The target, bis(5'-adenosyl)-triphosphatase, has the sequence: MRCPFCSPALDQAQVILENVHCLFLQQPEPVLIGSGLIIPRQHRETLFDLTGEEWEATFSLLTQAKALLDQRYAPAGYNIGWNCGQVGGQEVFHAHLHVIPRYQDEPLAGKGIRYWLKQDSNKRSR

The starting binder is an antibody Fv with the sequence: VH: QITLKESGPTLVKPTQTLTLTCTVSGFSLTEEAVNWIRQPPGKALEWLGVIPPNDNKKYNAAFMSRLTITKDNSKNQVVLTMNNMDPVDTATYYCARNDLEKLILAFVYWGQGTLVTVSS VL: DIQMTQSPSSLSASVGDRVTITCKASQDIFNFLAWYQQKPGKAPKLLIYDAKSRFTGVPDRFSGSGYGTDFTFTISSLQPEDIATYFCQQYYKPPWTFGQGTKLEIK

Predicted starting complex, target first:
């Protein structure tokens, strides 16, 4: 298995928070300051493959991540979401919830996850 | 080893501007957020605001119109400025921080506090 | 803003008594709740964080419980040095807010 989010490939230095079923991962990020991922410990390809217990643990860890990020960065808002499947932009097929703090002084402040998808250049031909 | 200490005037007249300085030691303002909290005599603590390492300040909306928090990382100082002081602003003012390295989000380290009296 | 309502406002008890103080949040704050001790003229001291976790060096007689909106702080056997005001604080949603406090006295 070449999954970067599975043991032993997972870099333990990335693990910031954890609970019984999930991990919150961060790497240094120069643009999306404080952003991270919540992943199940077990390999699940998308959020739709999570068990009920893993789904509840994901939300629980999200509340902890939010509390931590609020204290560390004082963001003005968040984008939180999943990319599911290749067409949805998923590049690693181990389910991961993006947790992205947003700041008032960003050039793109006020632009949400739909902003670029709604551009006329993304219209389907047929 | 980690300390915070508030300094500034203890008496301010109504309408004047309060400036308080929190001098920190044992940690870097580039790595930890500093909060200002006040306590009117005999009353509950009130959170005023925070300045985190990235300078993305956040203020309690109740005070936002007259409150400014700034810092100087090289001097280890965080400065609270509050305009248009009123007798109801009489309180002990604290600076405080949590311990994010240990993932403790409650306020672990407090300054001794400074009582600011607002009266004619 | 999340309002923290604490009861009782004052409490008188004897050395060795079990003391219980409650704190109610106006909305779900999960376990993001702390308890502080404050003696006259002194800064608050953290006793309990994350609703149930004792801070380093805090004696075993201090404990916390609860989740969501209803929280309890307990001193299992009151000691003379526990004379203080105790208050809760939520840290789930800014602004961070505090209970009004419970003044604890020894009979």
């Amino acid at each position: 298995m070449r999954c970067p989010f599975c043991s032993p490939a997972l870099d333990q230095a990335q693990v910031i928070l954890e609970n019984v079923h999930c991990l919150f991962l961060q790497q240094p990020e120069p643009v999306l300051i404080g952003s991270g991922l919540i992943i199940p410990r077990q390999h699940r390809e998308t959020l739709f493959d999570l068990t009920g217990e893993e789904w509840e643990a994901t939300f629980s860890l999200l509340t902890q991540a939010k509390a931590l990020l609020d204290q560390r960065y004082a963001p003005a808002g968040y984008n939180i979401g999943w990319n599911c499947g290749q067409v949805g932009g998923q590049e690693v097929f181990h389910a991961h919830l993006h947790v992205i703090p947003r700041y008032q002084d960003e050039p793109l402040a006020g632009k949400g996850i739909r902003y670029w998808l709604k551009q006329d250049s993304n219209k389907r031909s047929r | 080893q980690i300390t915070l200490k508030e300094s500034g005037p203890t008496l301010v007249k109504p309408t004047q501007t309060l400036t308080l300085t929190c001098t920190v030691s044992g940690f870097s303002l580039t790595e930890e957020a500093v909060n200002w909290i006040r306590q009117p005599p005999g009353k509950a603590l009130e959170w005023l605001g925070v300045i985190p390492p990235n300078d993305n300040k956040k203020y309690n909306a109740a005070f936002m119109s007259r409150l400014t928090i700034t810092k100087d990382n090289s001097k280890n100082q965080v400065v609270l400025t509050m305009n248009n002081m009123d007798p109801v602003d009489t309180a002990t003012y604290y600076c405080a921080r949590n311990d994010l390295e240990k993932l403790i989000l409650a306020f672990v380290y407090w300054g001794q506090g400074t009582l600011v009296t607002v009266s004619s | 803003d999340i309002q923290m309502t604490q009861s009782p406002s004052s409490l008188s008890a004897s050395v060795g008594d079990r003391v219980t103080i409650t704190c109610k949040a106006s909305q779900d704050i999960f376990n993001f709740l702390a308890w502080y001790q404050q003696k006259p003229g002194k800064a608050p001291k953290l006793l309990i964080y994350d609703a149930k976790s004792r801070f380093t060096g805090v004696p075993d007689r201090f404990s916390g419980s609860g989740y969501g909106t209803d929280f309890t702080f307990t001193i299992s056997s009151l000691q003379p040095e526990d004379i203080a005001t105790y208050f809760c604080q939520q840290y789930y949603k800014p602004p961070w807010t505090f209970g009004q406090g419970t003044k604890l006295e020894i009979k």

Residues are numbered sequentially along each chain, not by an antibody scheme. The site centres on a helical stretch of the target from F59 to Y73, together with strand residue L17 and loop residues A74, P75 and Y103. The light chain covers the earlier turns of this stretch, CDR-H3 lies over target L68 and Q71, and CDR-H2 meets the end of the helix and the loop beyond. All structures and binding outcomes described here are predictions, not measurements.

The first step makes heavy-chain A33H in CDR-H1, and the variant is predicted to bind far worse than the starting design. The alanine only grazes target Q71, and with histidine the complex cannot be modelled reliably. A plausible inference is that an imidazole ring needs more room than exists beside the helix. The starting design remains the running best.

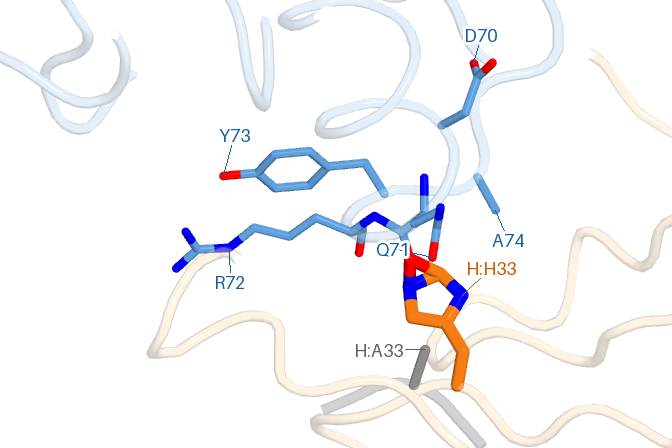
Heavy-chain A33H is shown near target D70 to A74, with the old side chain in gray, the new one in orange and target residues in blue. Here and below, any dashes link polar atoms that lie close in one sampled model; only those that persist from model to model count as bonds in the text.

Introduced into the running best, light-chain Y91R in CDR-L3 produces a large loss in predicted binding. The tyrosine makes only marginal contact with target A67 and Q71, and the arginine variant has no dependable structure. So little contact does not explain the loss, although the ring may support the neighbouring binder loops in a way that a flexible, charged side chain cannot. Tyrosine stays.

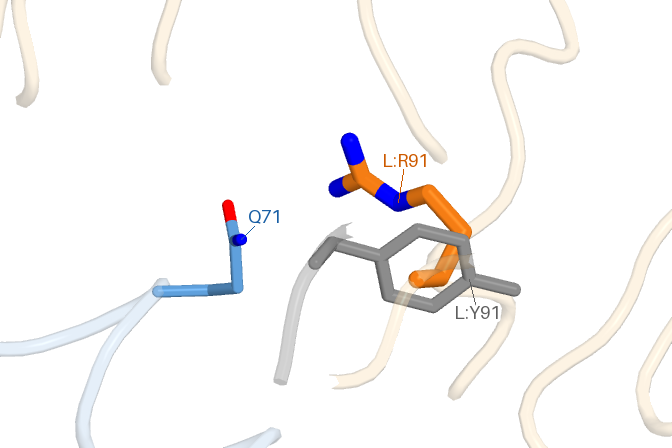
Light-chain Y91R is shown beside target Q71.

The variant combining heavy-chain N56L in CDR-H2 with light-chain Y92H in CDR-L3 shows much poorer predicted binding. In the running best, the asparagine hydrogen-bonds to the backbone of target Y73 and A74 and rests against Y103. The tyrosine lies against target T63 and K66, with a backbone hydrogen bond to the latter. The variant's contacts are uncertain. Leucine cannot form the amide's hydrogen bonds and histidine offers less surface than tyrosine, so either change could be responsible, and neither is kept.

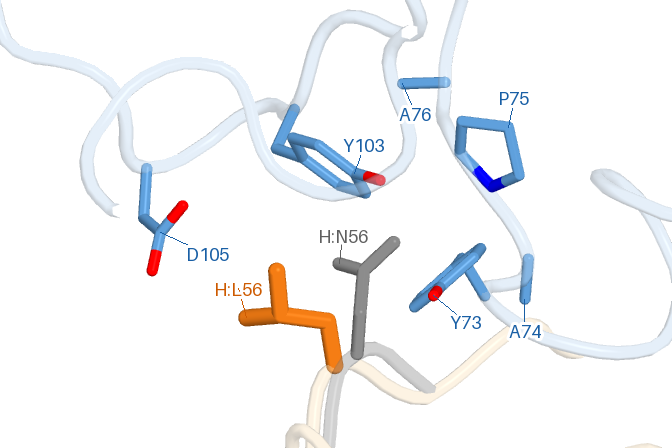
Heavy-chain N56L is shown with target Y73 to A76, Y103 and D105.

Computed against the running best, heavy-chain L105Y in CDR-H3 is negative for binding. The leucine sits against target A67, L68 and Q71, a patch of helix well suited to an aliphatic side chain. No trustworthy placement emerges for the tyrosine variant, but its longer, rigid side chain and polar tip may fit this patch poorly. Leucine is retained.

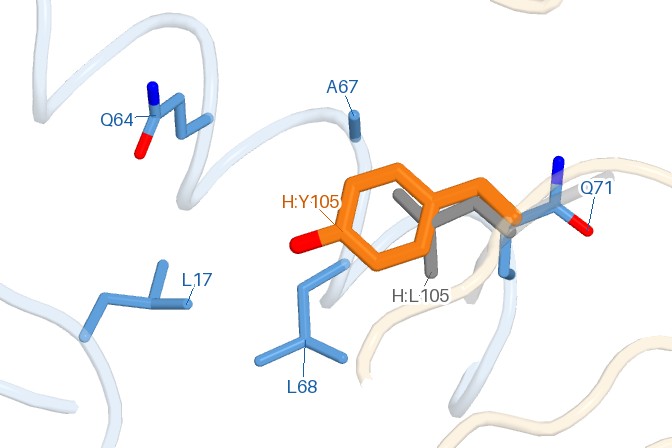
Heavy-chain L105Y is shown among target L17, Q64, A67, L68 and Q71.

Once light-chain F30S is introduced in CDR-L1, the modelled interaction weakens sharply. The phenylalanine covers target F59 and T63 at one end of the site, whereas the serine variant cannot be positioned with confidence. A small polar residue presumably fails to replace that hydrophobic cover, and the change is discarded.

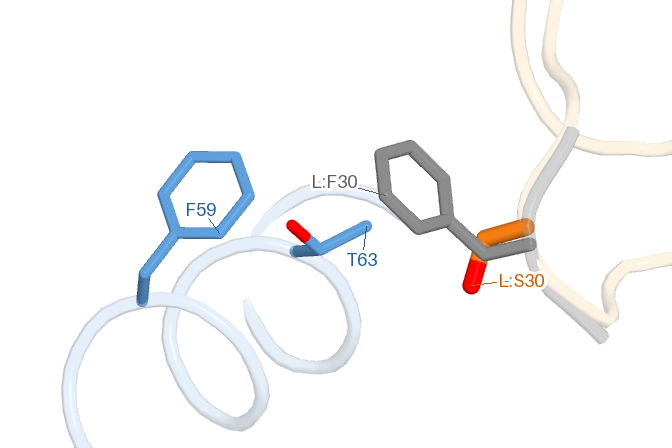
Light-chain F30S is shown with target F59 and T63.

For heavy-chain K58R in CDR-H2, the prediction is that the variant binds the target better. Arginine, like the lysine before it, lies against target A74 and hydrogen-bonds to the backbone of P75, so the contacts alone do not account for the gain. Its planar guanidinium group may offer better geometry to the backbone carbonyl. This variant becomes the running best.

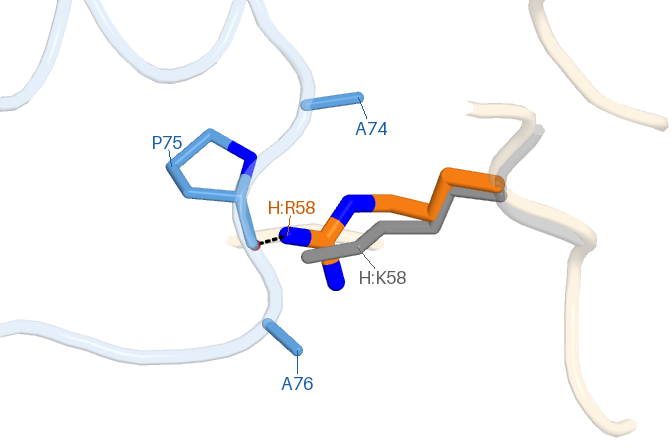
Heavy-chain K58R is shown beside target A74, P75 and A76.

Placed in the new running best, heavy-chain L100F in CDR-H3 produces essentially no net change in predicted binding. Both side chains contact target Q71 and R72, while nearby heavy-chain L103 loses its contact with target L68. The ring appears to be tolerated without adding anything in this setting, and the running best keeps its leucine.

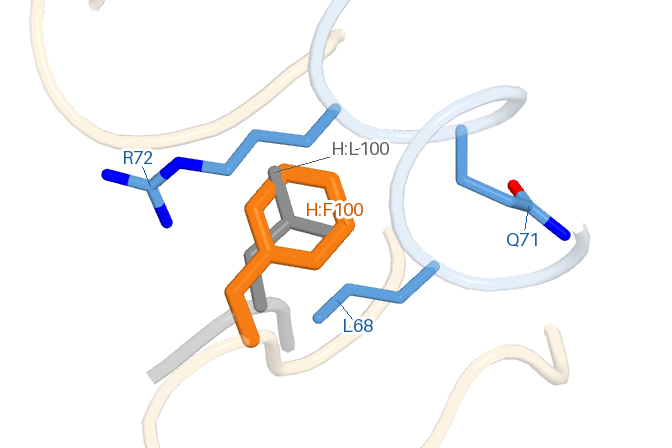
Heavy-chain L100F is shown with target L68, Q71 and R72.

The variant pairing heavy-chain N56D with light-chain Y92T shows far poorer computed binding. Its structure is too uncertain to assign contacts. Aspartate keeps the size of asparagine but adds a negative charge and cannot donate hydrogen bonds to the backbone at target Y73 and A74. Threonine removes the ring that lies on target T63 and K66. As in the earlier step at these positions, the two effects cannot be separated, and both changes are dropped.

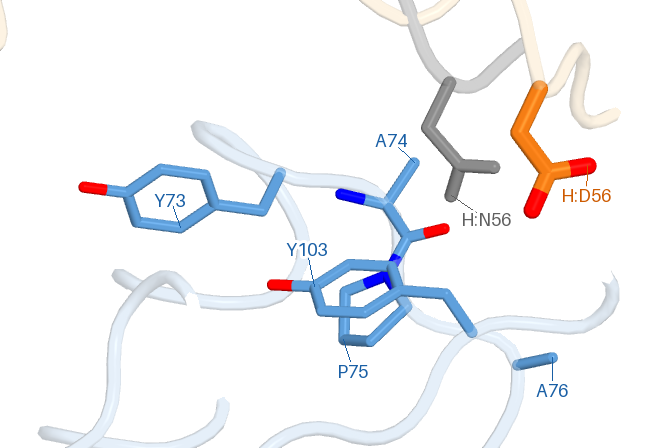
Heavy-chain N56D is shown with target Y73 to A76 and Y103.

Compared with the running best, heavy-chain R58Y has a negative computed effect on binding. Tyrosine merely brushes target A74 and lacks the arginine's hydrogen bond to the P75 backbone. A backbone hydrogen bond from heavy-chain L105 to target Q71, present in the running best, also disappears. Taken with lysine, this suggests that the position suits a long, flexible, positively charged donor. Arginine stays.

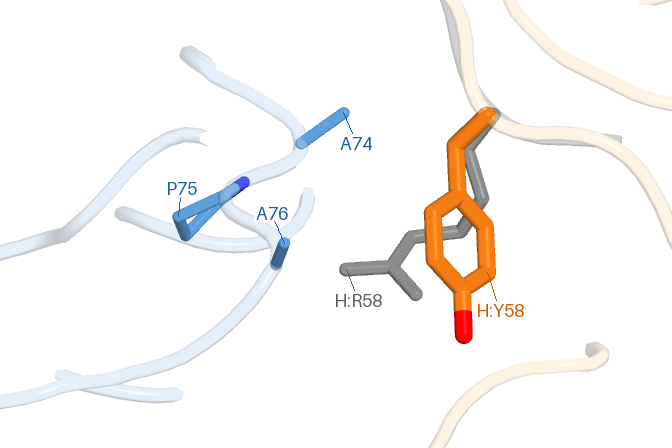
Heavy-chain R58Y is shown beside target A74, P75 and A76.

Once heavy-chain P53V is introduced in CDR-H2, the predicted interaction strengthens. Proline scarcely reaches target R72, whereas valine rests against R72 and Y73 and forms a backbone-to-backbone hydrogen bond with R72. Heavy-chain P52 also gains contact with target A74, although heavy-chain L100 loses contact with target Q71. Proline has no backbone NH, so replacing it may free the loop to pair with the end of the helix while keeping a compact hydrophobic side chain. The change is carried forward.

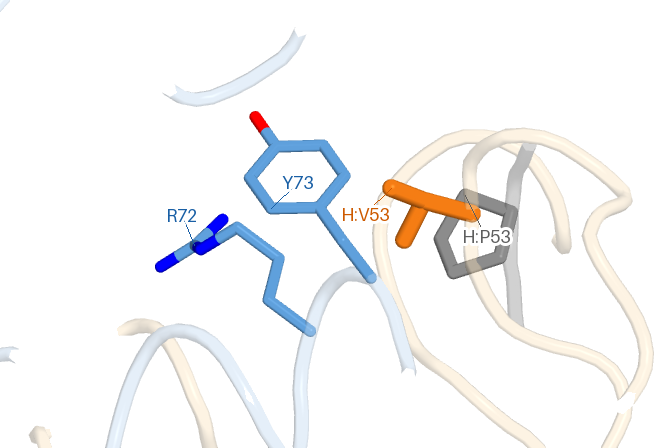
Heavy-chain P53V is shown with target R72 and Y73.

With heavy-chain P52G and L100F made together, the variant is expected to bind the target better. Glycine gives up the proline's contacts with target Y73 and A74 and only skims R72. Phenylalanine spans target L68, Q71 and R72, where leucine reaches only R72. Elsewhere, heavy-chain N54 meets target I33 and light-chain P94 meets target D70, while heavy-chain L103 again loses target L68. A more flexible CDR-H2 may let the ring settle, but glycine is never tested alone and the earlier L100F step lacks heavy-chain V53, so the gain belongs to the pair. Both changes enter the running best.

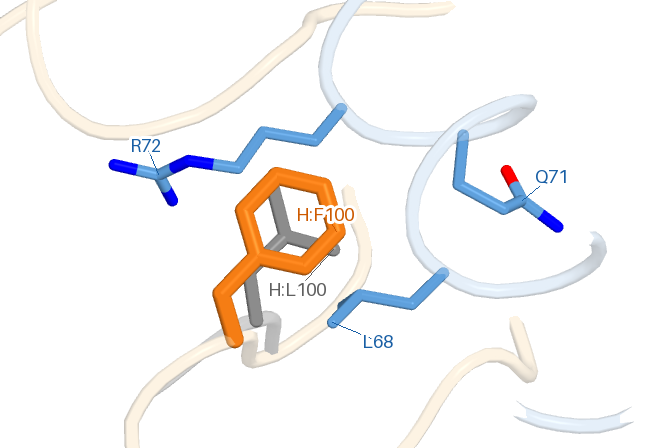
Heavy-chain L100F is shown against target L68, Q71 and R72.

Introduced into this running best, light-chain K93S in CDR-L3 leaves predicted binding about the same. Lysine and serine alike make only glancing contact with target K66, and heavy-chain L105 ceases to pack against target Q71 at no evident cost. The lysine side chain seems to contribute little, but the change brings no advantage and is not adopted.

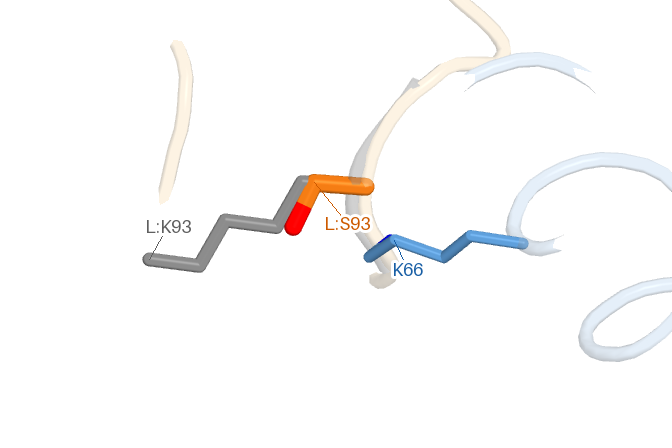
Light-chain K93S is shown near target K66.

The variant carrying heavy-chain K57M in CDR-H2 and light-chain K93E shows roughly unchanged binding in the prediction. Methionine, like lysine, stays at the fringe of target A74. Glutamate turns a slight contact with target K66 into a salt bridge, but also approaches the like-charged target D70. In addition, light-chain F30 loses target T63, and light-chain Y92 loses its backbone hydrogen bond to target K66. These costs may cancel the new attraction, and neither change is kept.

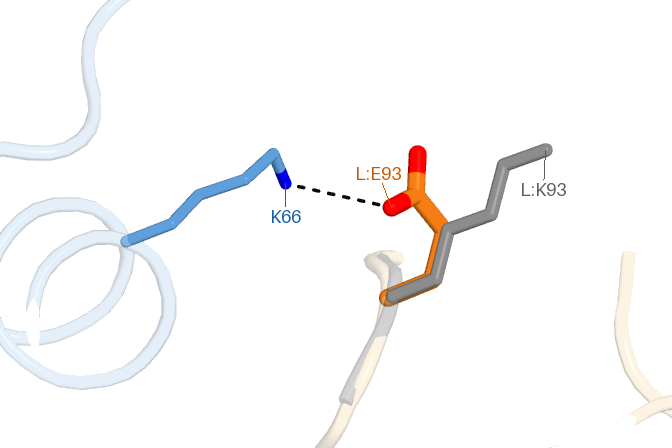
Light-chain K93E is shown near target K66.

Computed against the running best, light-chain F32L in CDR-L1 is about neutral for binding. Phenylalanine stretches across target T63, Q64 and A67, of which the smaller leucine retains only A67. Light-chain N31 gains a hydrogen bond to target Q64, which may compensate for the lost surface. The running best keeps its phenylalanine.

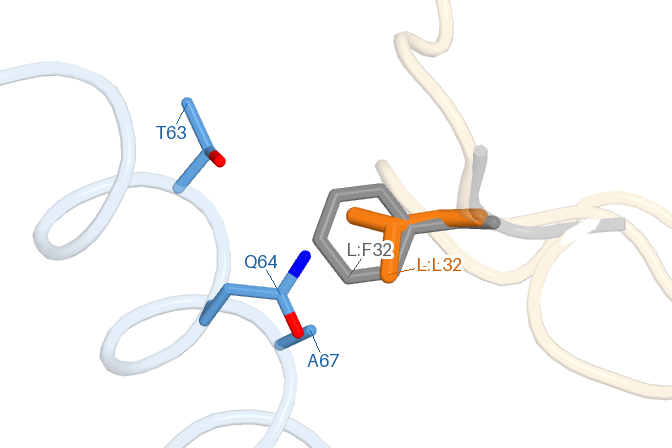
Light-chain F32L is shown with target T63, Q64 and A67.

The best design overall carries heavy-chain P52G, P53V, K58R and L100F with an unchanged light chain. It is predicted to bind far better than the starting design, although its modelled interface is only moderately confident. Its sequence is: VH: QITLKESGPTLVKPTQTLTLTCTVSGFSLTEEAVNWIRQPPGKALEWLGVIGVNDNKRYNAAFMSRLTITKDNSKNQVVLTMNNMDPVDTATYYCARNDFEKLILAFVYWGQGTLVTVSS VL: DIQMTQSPSSLSASVGDRVTITCKASQDIFNFLAWYQQKPGKAPKLLIYDAKSRFTGVPDRFSGSGYGTDFTFTISSLQPEDIATYFCQQYYKPPWTFGQGTKLEIK

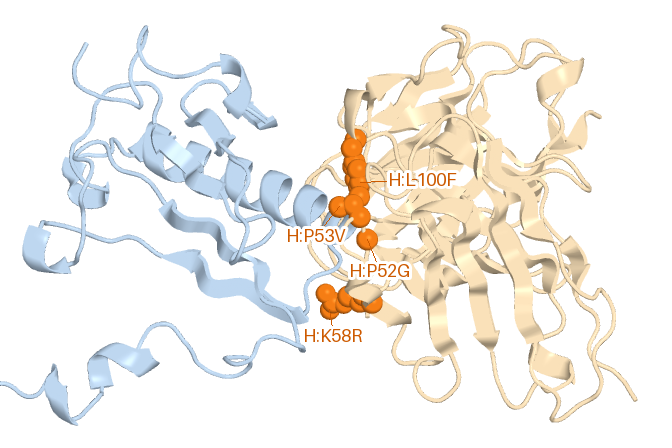
The whole final complex is shown with the target in pale blue, the binder in pale orange and the side chains that differ from the start as orange spheres.

The predictions favor a binder that covers the target helix with hydrophobic side chains and offers hydrogen bonds to the backbone where it ends. In CDR-H3, heavy-chain F100, L103 and L105 together cover target L17, A67, L68, Q71 and R72, while heavy-chain N98 hydrogen-bonds to target Q71. The aromatic light-chain residues F30, F32, Y92 and W96 extend this cover back to target F59, with leucine tolerated in place of F32. In heavy-chain CDR-H2, the preferences are arginine at 58 to reach the target P75 backbone, valine over proline at 53 to pair with target R72, and glycine at 52 when accompanied by phenylalanine at 100.

The predictions disfavor the bulkier rings tried at heavy-chain 33 and 105, tyrosine at heavy-chain 58, and the replacement of aromatic residues by serine at light-chain 30 or arginine at light-chain 91. Heavy-chain N56 and light-chain Y92 are best retained, although they are only tested together. A salt bridge to target K66 shows no predicted net benefit in the one variant that gains it, perhaps because target D70 lies so close.